# A minibinder and the helical surface of TsaB

Our target is TsaB from Carnobacteriaceae, the type 1 dimerization subunit of the tRNA (adenosine(37)-N6)-threonylcarbamoyltransferase complex. The site is a largely helical surface where hydrophobic side chains and threonines lie beside charged groups.

Target sequence: MKILAIESSNQTLSVATMEDGLVVAEYTRNGNLQHSTQLMPAVQDVLQAANWTPQDLDRIAISKGPGSYTGVRIGATIAKTLAWTLDKPLIPVSSLKVLAANIDHFDGLVVPIMDARRNNMYTAAYEITNGQIEEELAECHIASEDWFNQLKETNKPILFVGQDLANYQDAIEVNLGQQAYFSLKKQWLPSAGVLANLAITAEAEDVHIFTPEYLKKPEAEENWQKTHEGSRKGDYVERID

Starting binder, 68 residues: MSEEERERRLLDPGAKFVKSRPPEERLSAIEAISNILLEGYKDKMEKFFEEFNLSEEEREEFRKVLEE

Predicted structure:
Amino acid sequence: MKILAIESSNQTLSVATMEDGLVVAEYTRNGNLQHSTQLMPAVQDVLQAANWTPQDLDRIAISKGPGSYTGVRIGATIAKTLAWTLDKPLIPVSSLKVLAANIDHFDGLVVPIMDARRNNMYTAAYEITNGQIEEELAECHIASEDWFNQLKETNKPILFVGQDLANYQDAIEVNLGQQAYFSLKKQWLPSAGVLANLAITAEAEDVHIFTPEYLKKPEAEENWQKTHEGSRKGDYVERID
Amino acid sequence: MSEEERERRLLDPGAKFVKSRPPEERLSAIEAISNILLEGYKDKMEKFFEEFNLSEEEREEFRKVLEE
């Protein structure tokens, strides 16, 4: 089974080719990214490294969000176009699940964190046992203080994952104390290889029906929401894209 | 017309075009079609027509799909 995986939902750009459960090539870049100009060249590079034509693919995996609106949209558009024009299955996977899957096993909850600005985050809680991932607390856009209170009430050890931990480590320690654990920095970046592995058994979606998962509203509605206290599930806006 | 509707209408003509190309040109064709969807279709569509030297019949097919 030959899989192309595309992860562009946040600051990290990662693409991978995988054959029969083994990564053949993976390109990962973090930092000053222009996803619109870098994504297709990266796809071309990992396909060339595998010596595959696009027609050789069996599945195309995409991180569907939550994340940067622009990054999620660029990745989704390219993955849909590839899947449809090549007649290949499209496999969307939650961006939070991809981060959590950097962890193979933890006796407690694995909690990926993505900063959503203004002390809000995109997050979820997973149980991961012998590589099996179960969602315990649903994916959400939530104020960090409210989230830490919910996690405290579980009375379980919490292993945090994600690059944005750099911004939350002090707050997590203050709110959760000994309940809180931090993953290694090498586990903080989403990996297209991890995404490809999840896509081996994940459900395909109809390309015509698939839409990115937005958990945060557009910036204009975000400003309105800030004055009226509330949030909608669905849409996200990145201020600097 | 919404971005989703433009996408739905373009994907079938796009797939037909990609399949007509030599294998070595297919990624470039997919990239050009993706740019139509991402950046606003009229400007990118005319650039796509010129880059791949589409016939006038082929160009009209794409224009009709996207003009509503």
């Amino acid at each position: 089974m030959k899989i192309l995986a595309i992860e562009s939902s946040n600051q990290t750009l990662s693409v991978a080719t995988m054959e029969d459960g083994l990564v053949v090539a993976e390109y990962t870049r973090n930092g000053n990214l222009q996803h619109s100009t870098q994504l297709m060249p990266a796809v071309q590079d990992v396909l060339q490294a595998a010596n595959w034509t696009p027609q050789d693919l069996d599945r195309i995996a995409i991180s569907k969000g939550p994340g940067s609106y622009t990054g999620v949209r660029i990745g989704a558009t390219i993955a849909k176009t590839l899947a449809w024009t090549l007649d290949k299955p499209l496999i969307p996977v939650s961006s939070l699940k991809v981060l959590a899957a950097n962890i193979d096993h933890f006796d407690g909850l694995v909690v990926p964190i993505m900063d959503a600005r203004r002390n809000n985050m995109y997050t979820a809680a997973y149980e991961i046992t012998n590589g099996q991932i179960e969602e315990e607390l649903a994916e959400c856009h939530i104020a960090s203080e409210d989230w830490f209170n919910q996690l405290k009430e579980t009375n379980k050890p919490i292993l945090f994952v994600g690059q944005d931990l750099a911004n939350y480590q002090d707050a997590i320690e203050v709110n959760l104390g000994q309940q809180a654990y931090f993953s290694l920095k090498k586990q903080w970046l989403p990996s297209a290889g991890v995404l490809a592995n999840l896509a081996i058994t994940a459900e395909a979606e109809d390309v015509h029906i698939f839409t990115p998962e937005y958990l945060k509203k557009p910036e204009a509605e975000e400003n309105w929401q800030k004055t009226h206290e509330g949030s909608r599930k669905g849409d996200y806006v990145e201020r600097i894209d | 017309m919404s971005e989703e509707e433009r996408e739905r209408r373009l994907l079938d003509p796009g797939a037909k075009f990609v399949k007509s190309r030599p294998p070595e040109e297919r990624l470039s064709a997919i990239e050009a079609i993706s740019n139509i969807l991402l950046e606003g279709y009229k400007d990118k569509m005319e650039k796509f027509f010129e880059e791949f030297n589409l016939s006038e019949e082929e160009r009209e097919e794409f224009r009709k799909v996207l003009e509503e």

The binder's helix 1 runs past target R73, K80, W84 and T85, while its helix 2 reaches from target Q55 across M40 and T81 to I74. Nobody has measured binding here: all structures and outcomes come from a predictive model. Each design modifies the best one so far, which we call the incumbent.

## Helix 1 beside target W84 and R73

Design 1 changes D to L at position 12 and A to T at position 15. Binder D12 rests against target W84 and hydrogen-bonds to it, and A15 touches target T85. What verdict describes the consequence for binding?

Prediction: Decline. The binder no longer takes a reliable position. Leucine cannot supply aspartate's hydrogen bond, and threonine may crowd a close contact, but we cannot separate the two effects. The starting binder stays.

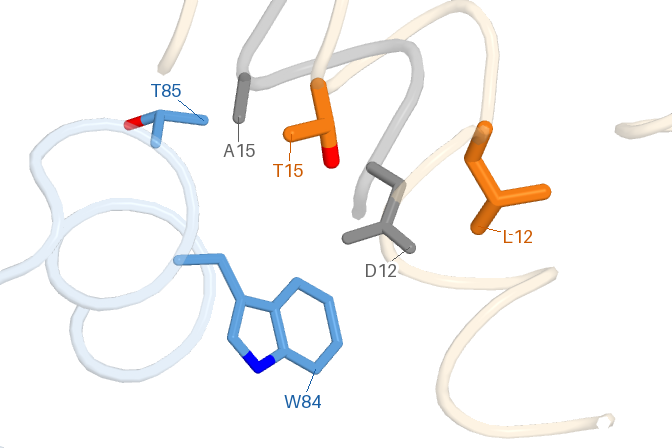
D to L at position 12 and A to T at position 15 beside target W84 and T85, with old side chains gray, new ones orange and target residues blue. The close-ups each come from a single predicted structure, whose polar contacts are dashed; some don't hold up in repeat predictions, and the text doesn't count them.

Design 2 changes E to D at position 3, where the glutamate forms a salt bridge with target R73. Does it retain less affinity than the incumbent?

Prediction: No, it retains about the same. Aspartate keeps the bridge and also lies against the arginine, so either acid apparently has enough reach. The change is not adopted.

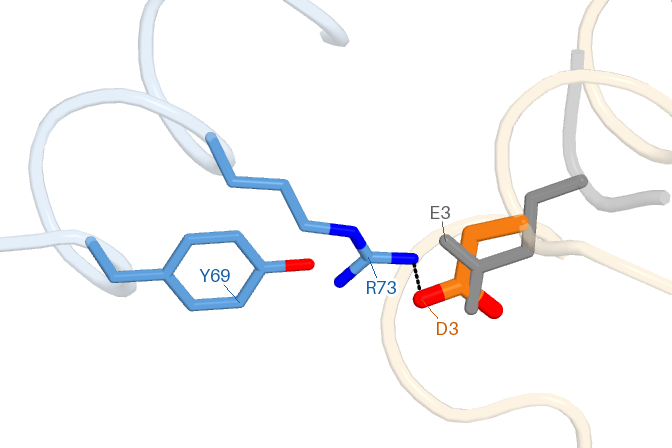
E to D at position 3, with target Y69 and R73.

## Helices 2 and 3

Design 3 changes L to R at position 37 in helix 2. The leucine sits against target T77, and its backbone hydrogen-bonds to target R73. Is it true that binding would be unaffected?

Prediction: No, binding would drop sharply. No convincing complex emerges. Plausibly, arginine gives up a compact hydrophobic contact while bringing positive charge near the target's own. We keep leucine.

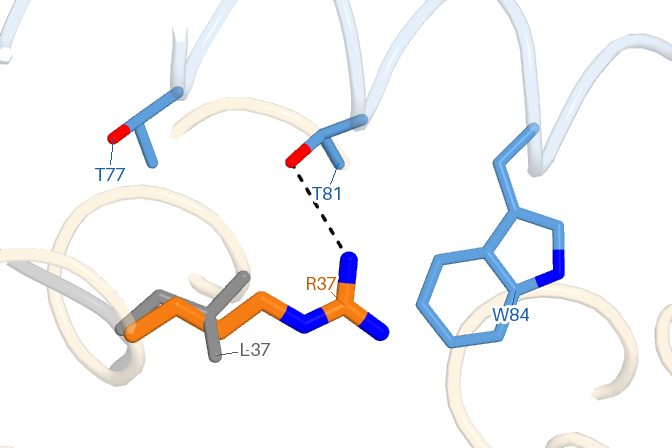
L to R at position 37, with target T77, T81 and W84.

Design 4 changes A to G at position 32 in helix 2 and D to E at position 43 in helix 3. Neither original residue touches the target consistently. Is the effect on affinity enhancing, neutral or detrimental?

Prediction: Strongly enhancing. The new residues make no lasting contact either. Elsewhere, binder R8 now meets target W84 and binder L11 meets target T81, while binder D12 stops packing against W84. The helices may settle differently, but the contacts do not reveal why, or which change matters. This becomes the incumbent, carrying both changes forward.

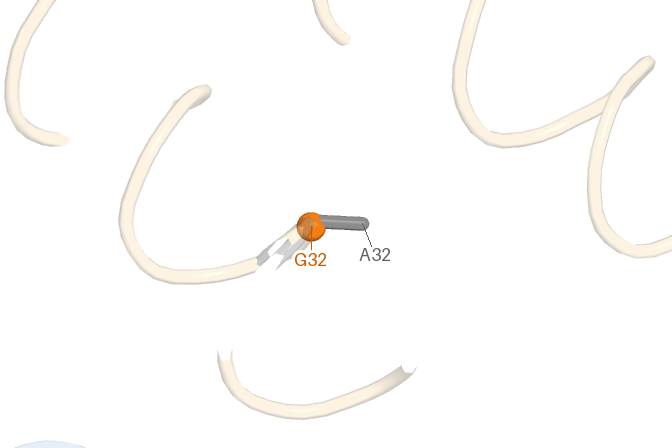
A to G at position 32, with no target residue near enough to draw.

## Contacts with target K80, M40 and T85

Design 5 changes E to M at position 7 and E to D at position 31. In helix 1, E7 lies along target K80 and forms a salt bridge with it. In helix 2, E31 touches target M40. Does this pair reduce affinity?

Prediction: Yes, affinity seems to fall a long way. Binder M7 touches target T77 and K80 without a salt bridge, and D31 still meets target M40. Binder L11 gains a backbone hydrogen bond to target W84, but R8 leaves that ring. Target R73 loses its hydrogen bond to binder L37 and its packing with L38. The missing charge pair may contribute, though neither change is isolated. Both are dropped.

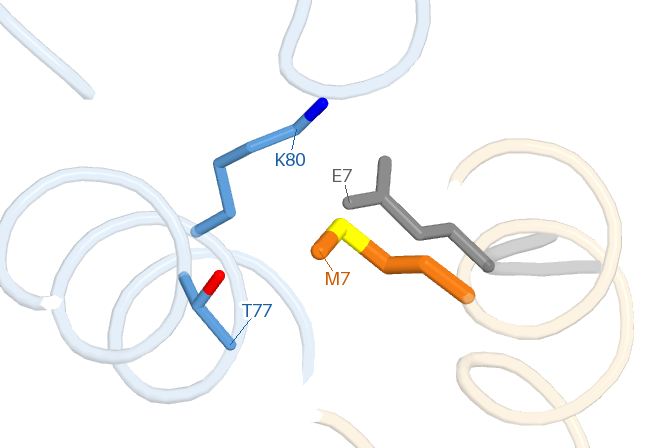
E to M at position 7, with target T77 and K80.

Design 6 changes A to V at position 15, where helix 1 meets target T85. Would you rate it positive, negative or null for affinity?

Prediction: Negative, most likely, and by a wide margin. Valine reaches target W84 as well as T85, but the binder shifts, and its E7, R8 and L11 lose packing with target K80, W84 and T81, respectively. A branched side chain probably takes too much room here, which also fits the threonine in design 1. Alanine stays.

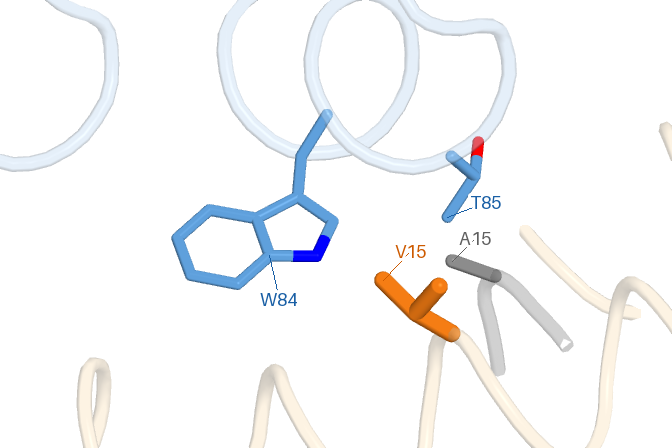
A to V at position 15, with target W84 and T85.

## Along the contact face of helix 2

Design 7 changes I to L at position 33 and L to Y at position 38. Binder I33 rests on target T81. L38 nestles against target R73, I74 and T77, with a backbone hydrogen bond to that arginine. What happens to binding?

Prediction: Decline, and a large one. L33 only grazes target T81, and Y38 keeps just target I74. Binder L11 and A15 pick up target H208 and W84, while binder R8, L11 and I30 lose target W84, T81 and L86, respectively. Both replacements appear to fit less closely, and this design alone cannot divide the blame. Neither is kept.

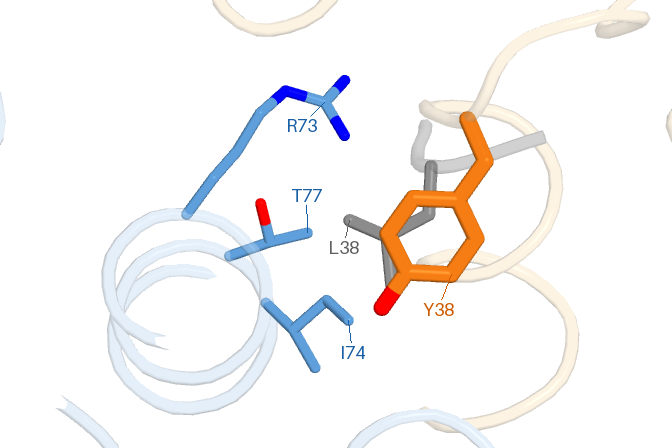
L to Y at position 38, with target R73, I74 and T77.

Design 8 changes L to Y at position 38 on its own, again replacing the leucine against target R73, I74 and T77. Does it retain less affinity than the incumbent?

Prediction: Yes, far less. Tyrosine touches the same residues and hydrogen-bonds to target T77 and the backbone of R73. The binder moves, and its E7 gains polar contacts with those same partners, but its R8, L11 and L27 lose target W84, T81 and L47, respectively. Accommodating the hydroxyl-bearing ring may cost more across the interface than the new bonds repay. The incumbent stands.

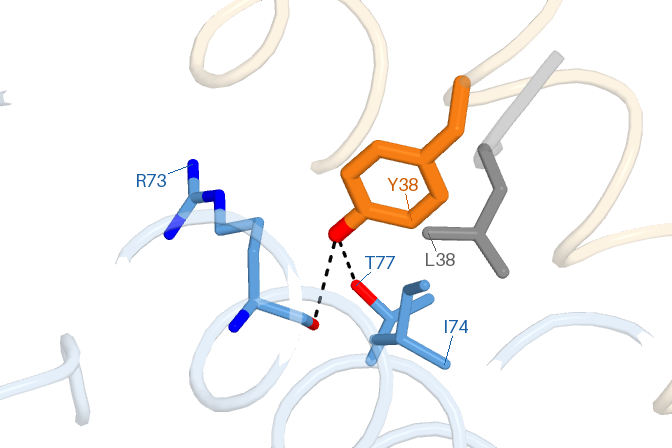
L to Y at position 38 as a lone change, with target R73, I74 and T77.

Design 9 changes L to E at position 38, whose leucine lies on target R73, I74 and T77. Is it true that this leaves binding unaffected?

Prediction: No, binding would fall steeply. Glutamate merely brushes target S36 and makes no salt bridge with R73. Binder E3 gains packing against that arginine, while R8 and L11 lose target W84 and T81. The patch seems to prefer a nonpolar partner despite its positive charge, and leucine remains.

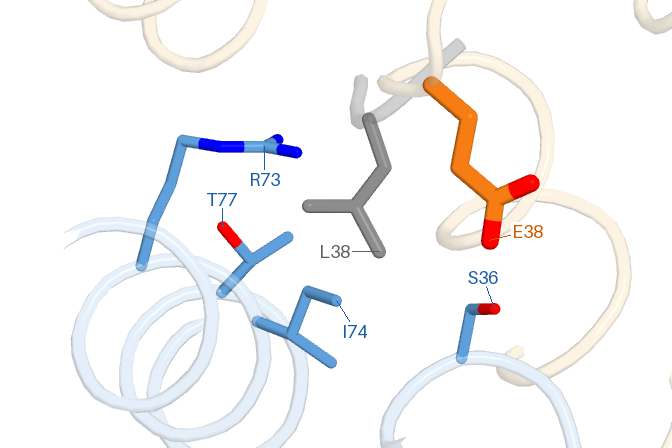
L to E at position 38, with target S36, R73, I74 and T77.

Design 10 changes R to H at position 26 and L to F at position 27, early in helix 2. R26 touches target Q55, and L27 sits among target M40, Q44, L47 and P54. Should we class the effect on affinity as enhancing, neutral or detrimental?

Prediction: Severely detrimental. The binder's placement becomes uncertain, leaving no contacts to interpret. Phenylalanine might overfill the leucine's niche, or histidine might lack arginine's reach. We discard both.

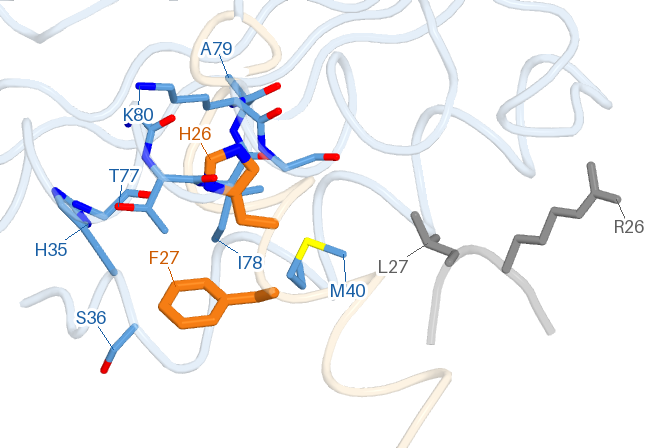
R to H at position 26 and L to F at position 27, overlaid on the earlier design's pose, with target residues including M40, I74, T77, I78 and T81.

Design 11 changes L to F at position 38, back at target R73, I74 and T77. Does it reduce affinity?

Prediction: No, affinity seems about steady. Phenylalanine preserves the packing, though not the backbone hydrogen bond. The binder shifts: its E4 touches and hydrogen-bonds to target Y69, E7 trades target K80 for packing against R73, and R8 leaves target W84. A ring is apparently tolerated, which points to the hydroxyl as tyrosine's likely difficulty. With no clear gain, we retain leucine.

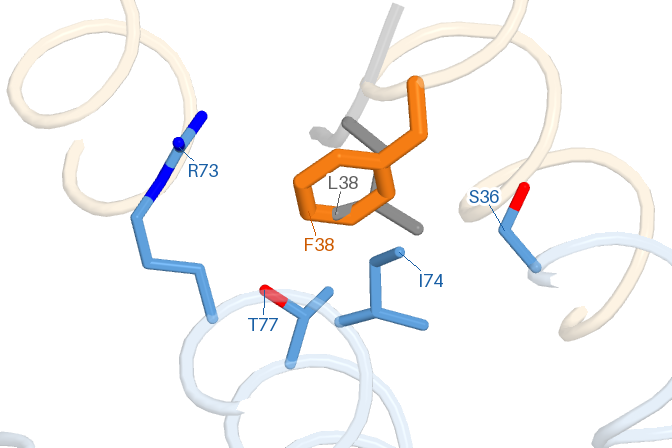
L to F at position 38, with target S36, R73, I74 and T77.

Design 12 changes E to T at position 7 and I to Y at position 30. E7 has its salt bridge and packing with target K80, while I30 lies against target T81, L82 and L86. Is that positive, negative or null for affinity?

Prediction: Most likely very negative. No dependable binding arrangement appears. Tyrosine may be too large and polar for the isoleucine's seat, and threonine cannot form the salt bridge, so either could be responsible. Neither goes forward.

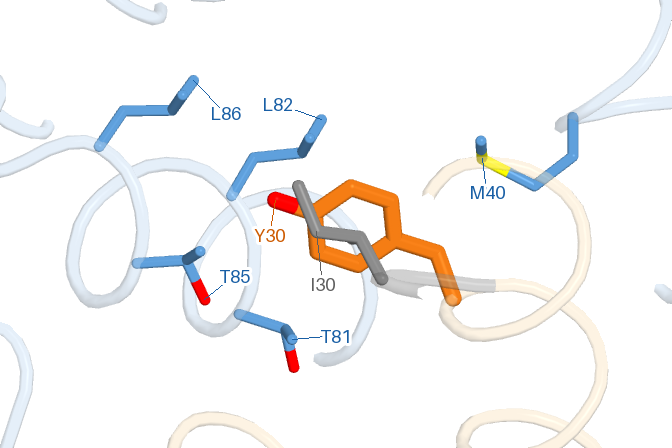
I to Y at position 30, with target M40, T81, L82, T85 and L86.

Design 13 changes R to K at position 8 and L to I at position 27. In helix 1, R8 leans on target W84, and in helix 2, L27 contacts target M40, Q44, L47 and P54. Does this design hold less affinity than the incumbent?

Prediction: Yes, it holds less. K8 still meets target W84, but I27 misses target M40, which binder I30 now touches. Binder S34 exchanges its hydrogen bond to target T81 for simple packing. Isoleucine's different branching may reseat helix 2, although lysine could share the blame. The incumbent is unchanged.

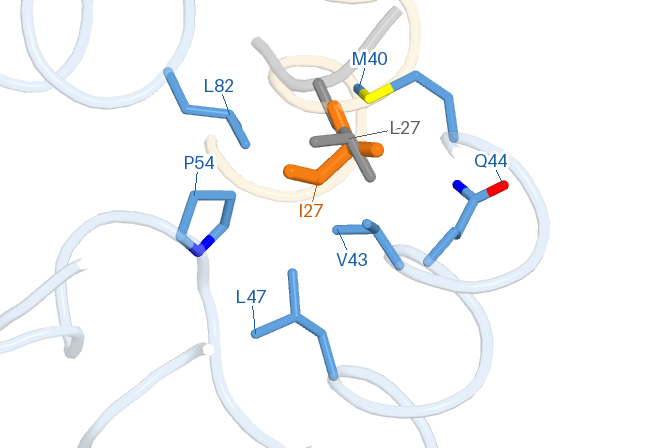
L to I at position 27, with target M40, V43, Q44, L47, P54 and L82.

## Helix 1, helix 3 and the start of helix 2

Design 14 changes L to I at position 11, where helix 1 presses against target T81 and W84. Which word sums up the effect on binding?

Prediction: Decline, a steep one. Isoleucine keeps target W84 but touches H208 in place of T81. The tryptophan loses its packing with binder R8 and its hydrogen bond to D12, and binder L38 stops packing against target R73. Since the two side chains are similarly hydrophobic, shape is the likely cause. We keep leucine.

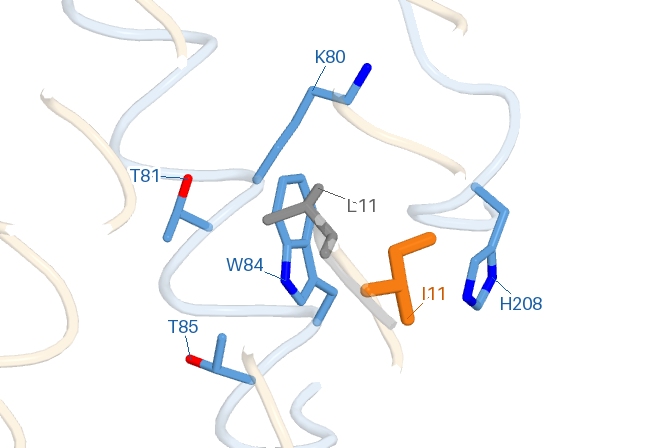
L to I at position 11, with target K80, T81, W84, T85 and H208.

Design 15 changes K to G at position 44 in helix 3, where the lysine has no persistent contact with the target. Does it retain less affinity than the incumbent?

Prediction: No, it holds much more. Glycine has no stable target contact either, and none is gained or lost elsewhere, so the contacts leave this result unexplained. An effect on the binder's own backbone is only a guess. This design becomes the incumbent.

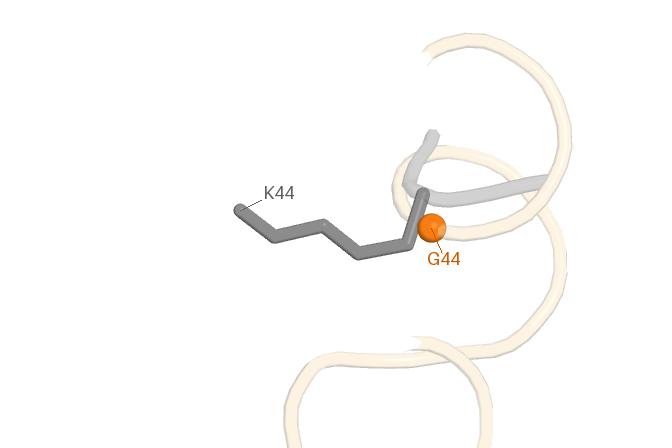
K to G at position 44, with no target residue close enough to show.

Design 16 changes K to D at position 19 in helix 1. In the incumbent, this lysine only skims target T85 and D87. Is it true that binding would be left as it is?

Prediction: No, binding would drop greatly. The model cannot place the binder with any certainty. Repulsion between the new aspartate and target D87 is a reasonable inference, since charges interact even without close contact. Lysine stays.

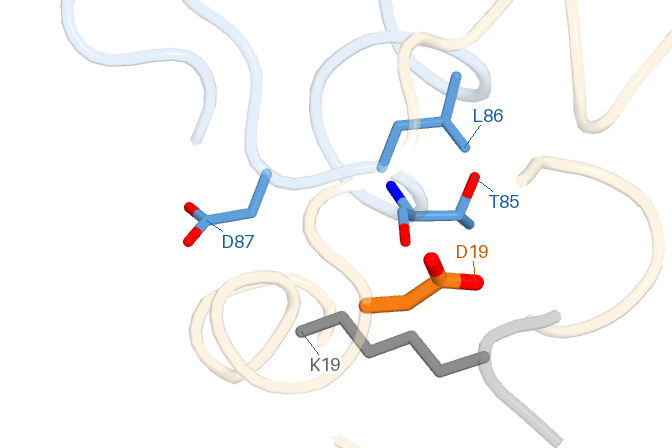
K to D at position 19, overlaid on the earlier design's pose, with target T85, L86 and D87.

Design 17 changes P to G at position 23, where the start of helix 2 touches target T53. Is its effect on affinity enhancing, neutral or detrimental?

Prediction: Highly detrimental. There is no trustworthy bound structure to inspect. Proline offers both a contact surface and a constrained backbone, and replacing it with flexible glycine may loosen this end of the helix. We retain proline.

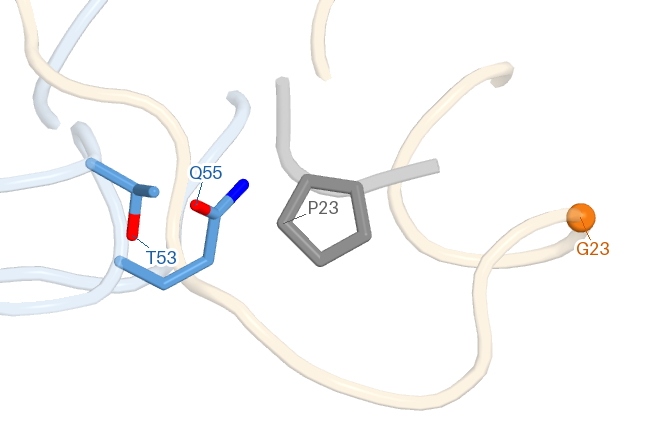
P to G at position 23, overlaid on the earlier design's pose, with target T53 and Q55.

Design 18 changes L to Y at position 11, replacing the leucine against target T81 and W84. Does it lower affinity?

Prediction: Yes, affinity seems to decrease. Tyrosine keeps both partners, reaches target K80 and hydrogen-bonds to T81, but binder D12 loses its hydrogen bond to target W84. Isoleucine costs that same bond, suggesting that leucine's shape helps seat its neighbor. The change is set aside.

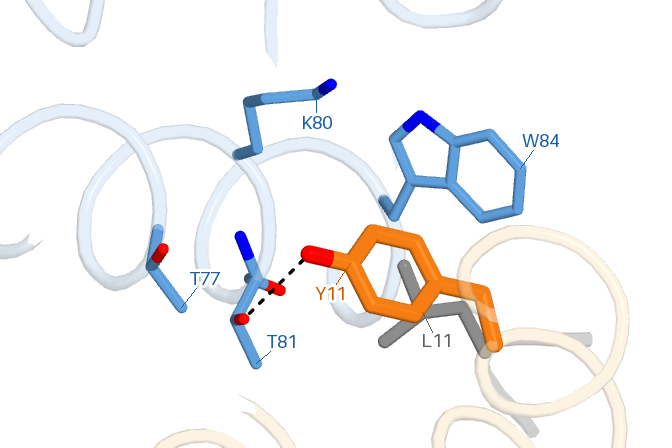
L to Y at position 11, with target T77, K80, T81 and W84.

## The whole interface

The best overall is design 15, predicted to bind far better than the start. It carries A to G at position 32, D to E at position 43 and K to G at position 44.

Final sequence: MSEEERERRLLDPGAKFVKSRPPEERLSAIEGISNILLEGYKEGMEKFFEEFNLSEEEREEFRKVLEE

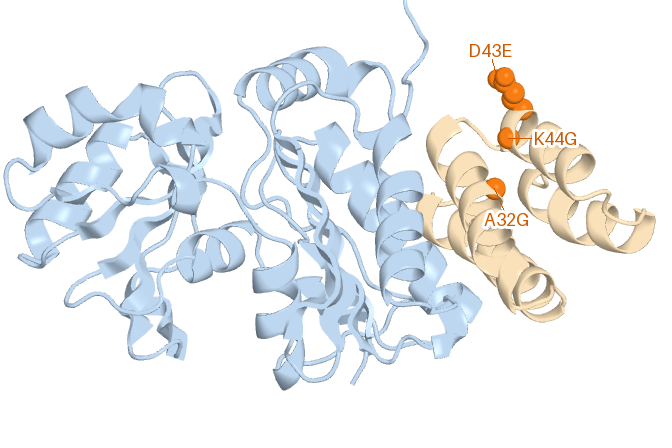
The final complex, with the target pale blue, the binder pale orange and the side chains that differ from the start as orange spheres.

What, then, does this target want? On helix 1, the predictions favor leucine at position 11 against target T81 and W84, with binder R8 lying on that tryptophan and D12 hydrogen-bonding to it. Target T85 is met by a small alanine at position 15 and by V18, which is never varied. Lysine is favored over aspartate at position 19, near target D87. Binder E7 pairs with target K80, although design 11 suggests that other contacts can compensate for that bridge.

On helix 2, the predictions favor proline at position 23, followed by a nonpolar face. L27 fits among target M40, V43, Q44, L47 and P54, while I30 covers target T81, L82 and L86. I33 rests on target T81, and L37 on target T77. Position 38 accepts leucine or phenylalanine against target R73, I74 and T77. The preferences at positions 27, 30 and 33 are less certain, because they rest on paired changes.

The predictions argue against charge in the form of arginine at position 37 or glutamate at 38, and against tyrosine at 11 or 38, isoleucine at 11, valine at 15 and glycine at 23. Extra local contacts do not ensure a better modelled interface. What the predictions favor is preserving the fitted contact face while exploring positions off it, where both large computed gains arise.